The target is a bacterial protein from Pseudomonadota that contains a tyrosine-specific protein phosphatase domain. Its site is a patch of loops flanked by helices, mixing charged and hydrophobic side chains, and the binder is an 86-residue helical minibinder. All structures and binding outcomes here come from computation, not experiment.

Target sequence: MADWKIDSLTLPDSQARIGLCGCPGQSASLYRDLLRLRNWGARGLVTLIEDHEFELLGVTSLPREIEALGMRWWHLPIRDMDTPDASFEIRWQKGGQELRSLLGEGFSVALHCRGGKGRTGTIAARLLVELGSAPALAIERVRAVRPGSIETRAQEEFVHACKLA

Starting binder: MLPAEGATPEQREAAERLLRRILRRLREAAREAIAAGEPNPDRVLYRTKMAVKEEMKAQGLLTSEELRRFQATYRAARRIIQEHQQ

At the start, the binder's second helix lays Tyr46 against the target's Glu53, Leu56, Leu57 and Arg114, while its Lys49, Lys53 and Lys57 pair with the target's Asp80 or Glu151. The third helix runs past the target's His52, Arg79 and Met81.

## Design 1: K57N + F70W

Flag on K57N + F70W: possible affinity loss against the starting design. Lys57, on the binder's second helix, had paired with the target's Glu151 and rested on Met81, which Phe70 on the third helix only grazed. Asparagine gives up charge and reach, and tryptophan adds bulk. The variant cannot be placed reliably, so neither swap can be singled out.

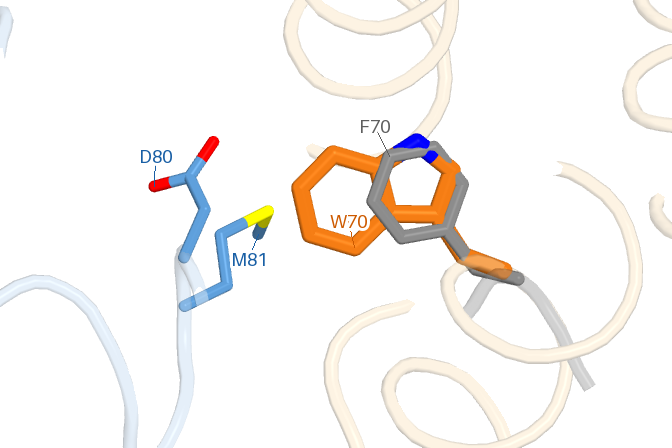
F70W, overlaid on the earlier pose near Asp80 and Met81, with the old side chain gray, the new one orange and target residues blue. Dashes in these pictures mark polar contacts in a single prediction; the text follows the consensus of the predictions, so the two can differ.

## Design 2: Y46K + L67E

Carrying Y46K + L67E, the modelled complex appears less stable than the starting design. The binder's Tyr46 had hydrogen-bonded to the target's Glu53 and covered its neighboring leucines, while Leu67 sat against Met81 and Thr152. Putting charges on these largely nonpolar contacts is a plausible cause, but the new pose is too uncertain to tell.

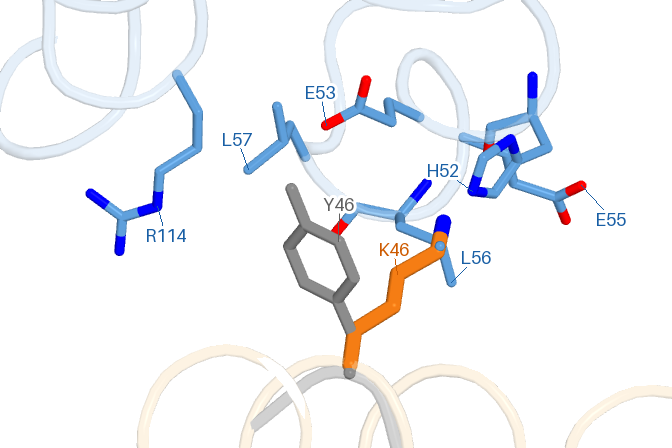
Y46K, overlaid on the earlier pose near the target's Glu53, Leu56, Leu57 and Arg114.

## Design 3: D42N + M50Q

For D42N + M50Q, predicted binding moves upward, and this becomes the best design so far. On the second helix, Gln50 keeps methionine's contact with the target's Arg114 and adds a hydrogen bond, as suits an amide beside arginine. Position 42 skims the target's Leu56 before and after. The binder's Asn40 and Arg43 also engage the target's Glu55, perhaps helped by losing Asp42's negative charge, so either swap could contribute.

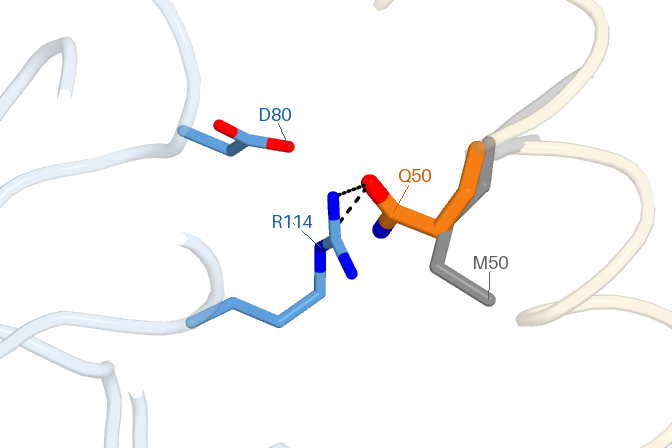
M50Q beside the target's Asp80 and Arg114.

## Design 4: L61Q

The L61Q variant's predicted binding parallels the best design so far, and the swap is not kept. Leu61, in a binder loop, had no lasting target contact. Glutamine reaches the target's Thr152 and Arg153 and hydrogen-bonds to Glu156. Meanwhile, the binder's Lys57 leaves Met81 and its Leu67 leaves Thr152, so gains and losses may cancel.

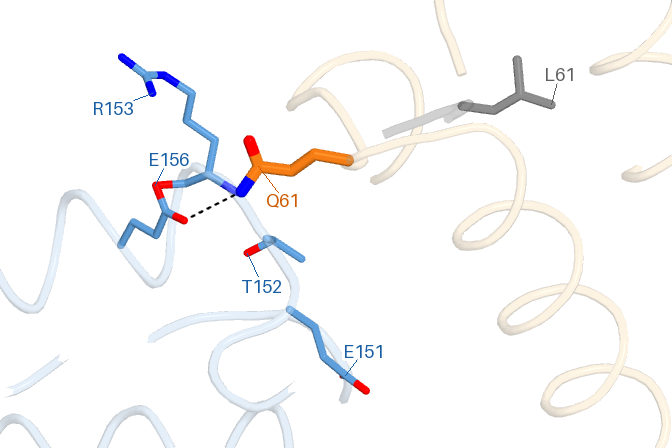
L61Q near the target's Thr152, Arg153 and Glu156, with the old binder overlaid on the new pose.

## Design 5: R75E

Flag on R75E: possible affinity gain, and the swap is kept. Arg75, on the third helix, had placed a positive charge near the target's Arg79. Glutamate makes no persistent contact in this model, so relief of repulsion is the likeliest explanation. A clash of charges between the binder's Glu54 and the target's Glu151 also disappears.

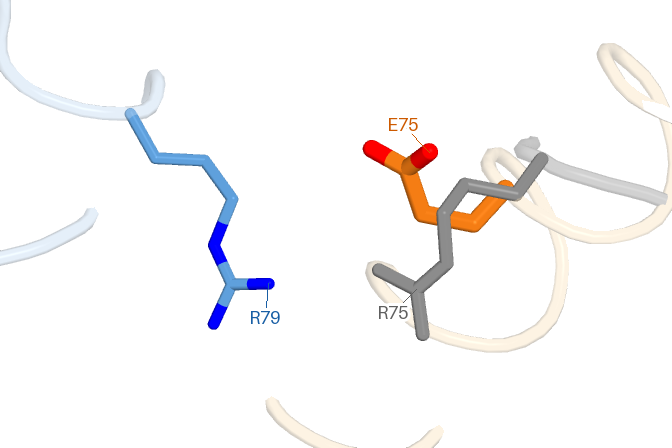
R75E beside the target's Arg79.

## Design 6: L67Q

Carrying L67Q, the modelled complex appears less stable than the best design so far. On the third helix, glutamine trades leucine's contact with the target's Thr152 for hydrogen bonds to Asp82 and the Met81 backbone. These may not repay the cost of taking a polar group out of water. The binder's Glu54 also returns close to the target's Glu151.

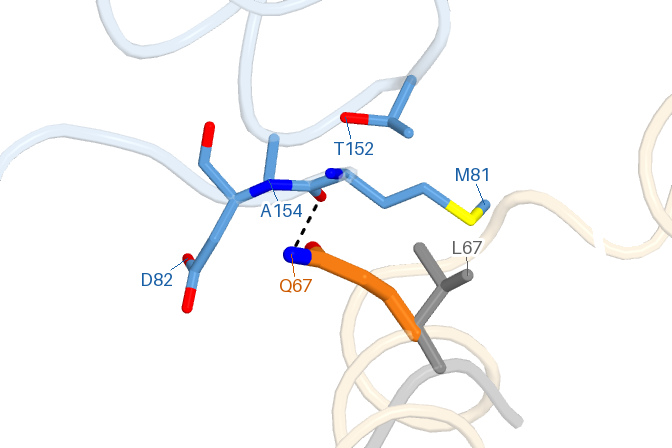
L67Q among the target's Met81, Asp82, Thr152 and Ala154.

## Design 7: Q50R

For Q50R, predicted binding moves downward. Arginine still lies against the target's Arg114, but glutamine's hydrogen bond gives way to neighboring positive charges. That repulsion probably explains the loss, and Gln50 stays.

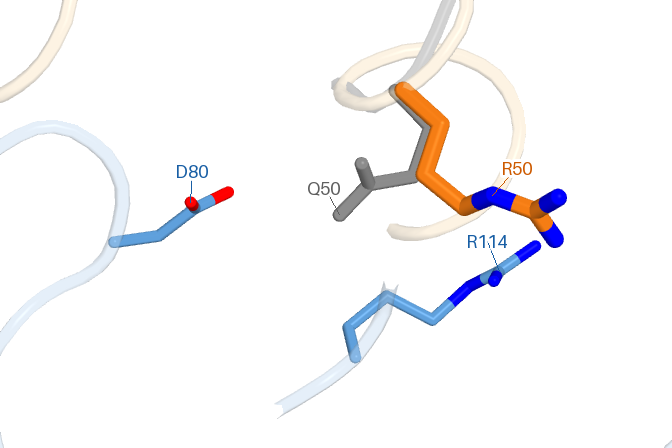
Q50R beside the target's Asp80 and Arg114.

## Design 8: R43Q

The R43Q variant's predicted binding outperforms the best design so far, which it replaces. Arg43, on the second helix, had formed a salt bridge with the target's Glu55 and a hydrogen bond to its backbone. Glutamine instead rests on the target's Leu56 and bonds to that residue's backbone. A close, neutral fit may be worth more here than a flexible ion pair.

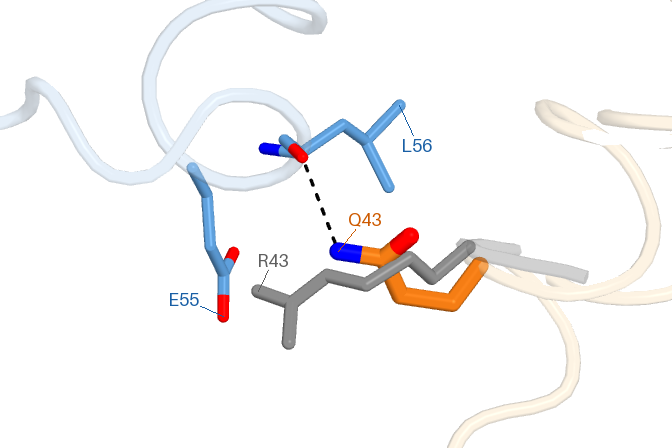
R43Q beside the target's Glu55 and Leu56.

## Design 9: L61Q

Flag on L61Q, now alongside Gln43 and Glu75: possible affinity loss. Glutamine again reaches the target's Thr152, Arg153 and Glu156, and the binder's Lys57 again leaves Met81. This time the binder's Tyr74 also loses a hydrogen bond to the target's His52, which may tip the balance. Leu61 stays.

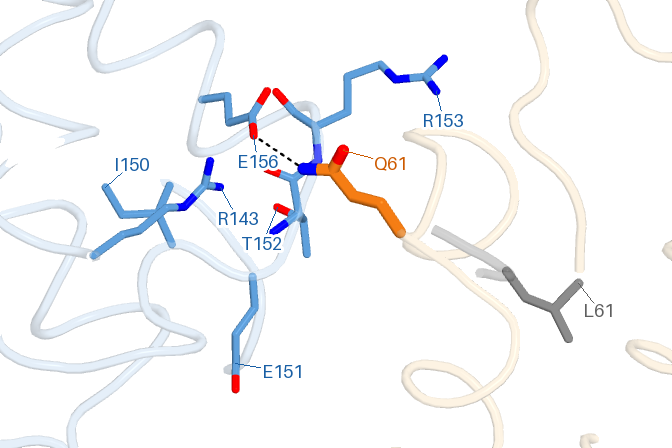
L61Q near the target's Glu151, Thr152, Arg153 and Glu156, with the old binder overlaid on the new pose.

## Design 10: T63S + L67V

Carrying T63S + L67V, the modelled complex appears more stable than the best design so far, and both swaps are kept. Ser63, in the loop, just brushes the target's Arg153, where threonine had no regular contact. Val67 preserves leucine's contacts with Met81 and Thr152. Its smaller size may let neighbors settle in, since the binder's Leu62 now meets Thr152 and its Phe70 meets Met81. This design alone cannot separate the swaps.

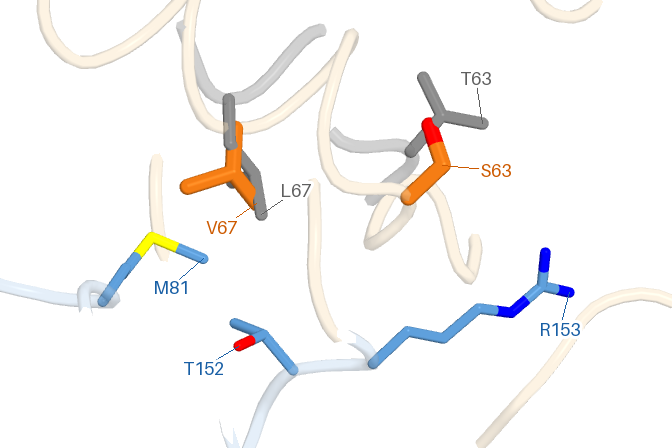
T63S + L67V near the target's Met81, Thr152 and Arg153.

## Design 11: I22L + Q71I

For I22L + Q71I, predicted binding moves upward, and both swaps carry forward. Position 22, on the first helix, stays clear of the target. On the third helix, Ile71 gives up glutamine's hydrogen bonds to the target's Arg79 and Asp80 backbone, and leans on Asp82 instead. These contacts do not readily explain the gain, and leucine's greater preference for helices could also matter.

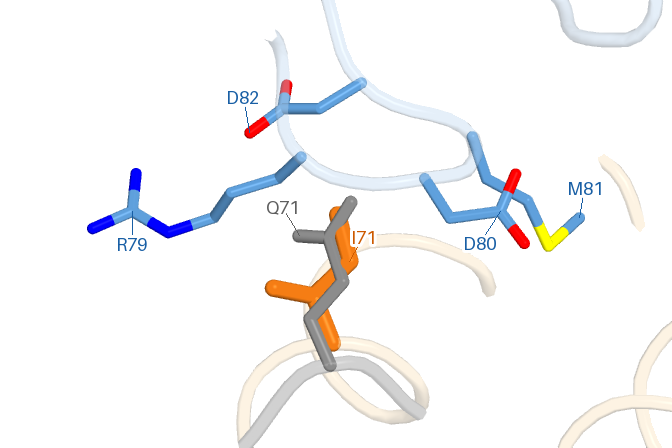
Q71I beside the target's Arg79, Asp80, Met81 and Asp82.

## Design 12: L62G + E75I

The L62G + E75I variant's predicted binding underperforms the best design so far. The loop's Leu62 had rested on the target's Thr152 and made a backbone-to-backbone hydrogen bond with Arg153, which flexible glycine only grazes. Glu75 had by now formed a salt bridge with the target's Arg79, despite lying near Glu50. Isoleucine touches Arg79 but cannot pair with its charge. Either loss could be responsible.

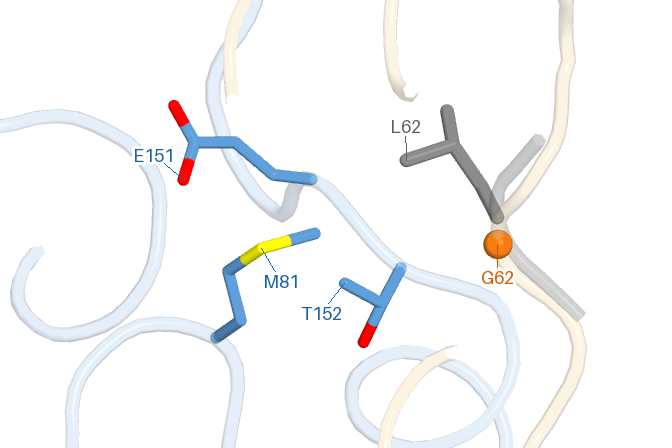
L62G near the target's Met81, Glu151 and Thr152.

## Design 13: F70W

Flag on F70W, this time alone: possible affinity loss. Tryptophan keeps phenylalanine's contact with the target's Met81 and extends to Asp80, but the binder's Leu62 loses its hold on Thr152 and Arg153. The larger ring may shift the binder enough to unseat that loop, and Phe70 stays.

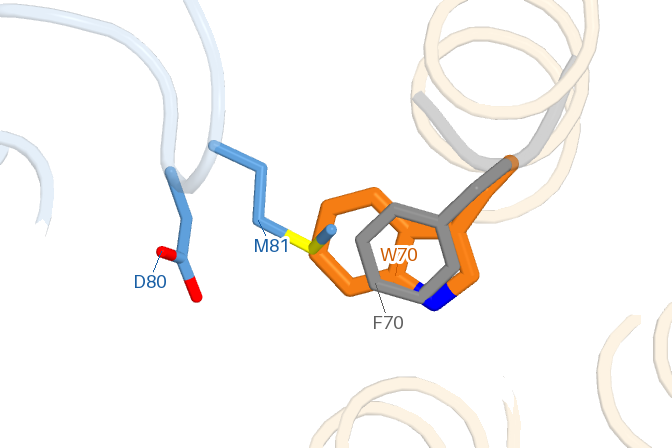
F70W beside the target's Asp80 and Met81.

## Design 14: S63T

Carrying S63T, the modelled complex appears as stable as the best design so far, which keeps serine. Restoring threonine removes only a faint contact with the target's Arg153. This suggests that L67V supplied most of the predicted gain in design 10.

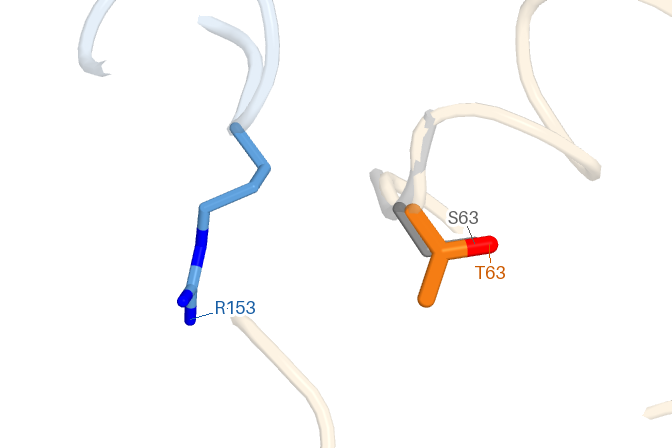
S63T near the target's Arg153.

## Design 15: K53S + V67L

For K53S + V67L, predicted binding moves downward. Lys53, on the second helix, had formed salt bridges with the target's Asp80 and Glu151, whereas short, neutral serine touches only Met81. Leu67 meets the target's Met81 and Thr152 as valine did, but the binder's Leu62 again comes away from Thr152 and Arg153. Lost charge pairing and added bulk may both contribute.

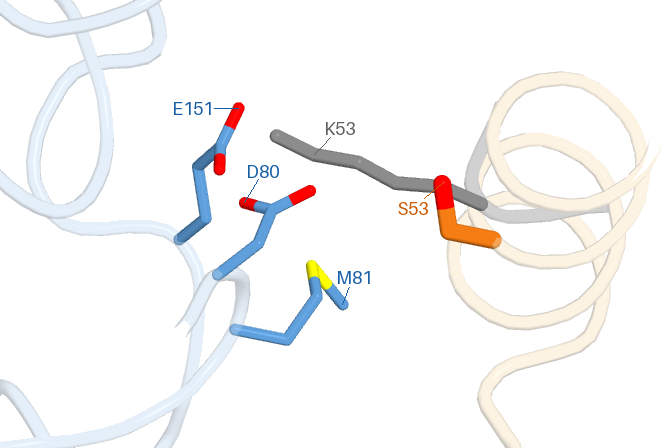
K53S beside the target's Asp80, Met81 and Glu151.

## The resulting binder

The best overall is design 11, carrying I22L + D42N + R43Q + M50Q + T63S + L67V + Q71I + R75E. Its interface is modelled with confidence, and its predicted binding is far better than the starting design's.

Final binder: MLPAEGATPEQREAAERLLRRLLRRLREAAREAIAAGEPNPNQVLYRTKQAVKEEMKAQGLLSSEEVRRFIATYEAARRIIQEHQQ

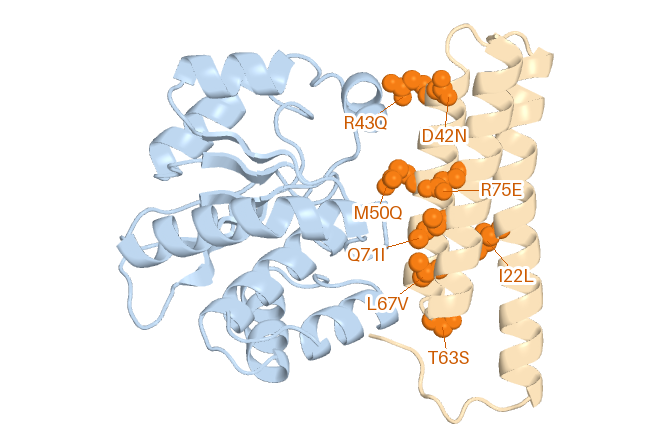
The whole final complex, with the target pale blue, the binder pale orange and side chains that differ from the start as orange spheres.

## What this target wants

Around the target's Met81 and Thr152, the predictions favor nonpolar side chains of moderate size: the binder's Val67, Phe70 and probably Leu62, whose backbone also bonds to Arg153. At the other end, they favor Gln43 against the target's Leu56, with Tyr46 covering the same patch.

Between these regions, the best model matches charges. The binder's Lys49, Lys53 and Lys57 face the target's Asp80 or Glu151, neutral Gln50 meets Arg114, and Glu75 pairs with Arg79. Tyr46, Lys53, Lys57 and Leu62 were changed only in paired swaps, so their individual importance is inferred. The binder's Tyr74 and Arg78 at the target's His52, and its Leu2 and Glu5 at Arg153, remain untested.

The predictions disfavor arginine at binder positions 43, 50 and 75, a polar side chain at 67 and tryptophan at 70. Extra hydrogen bonds from glutamine at 61 or 67 bring no predicted benefit, so judge each new contact alongside what shifts elsewhere in the interface.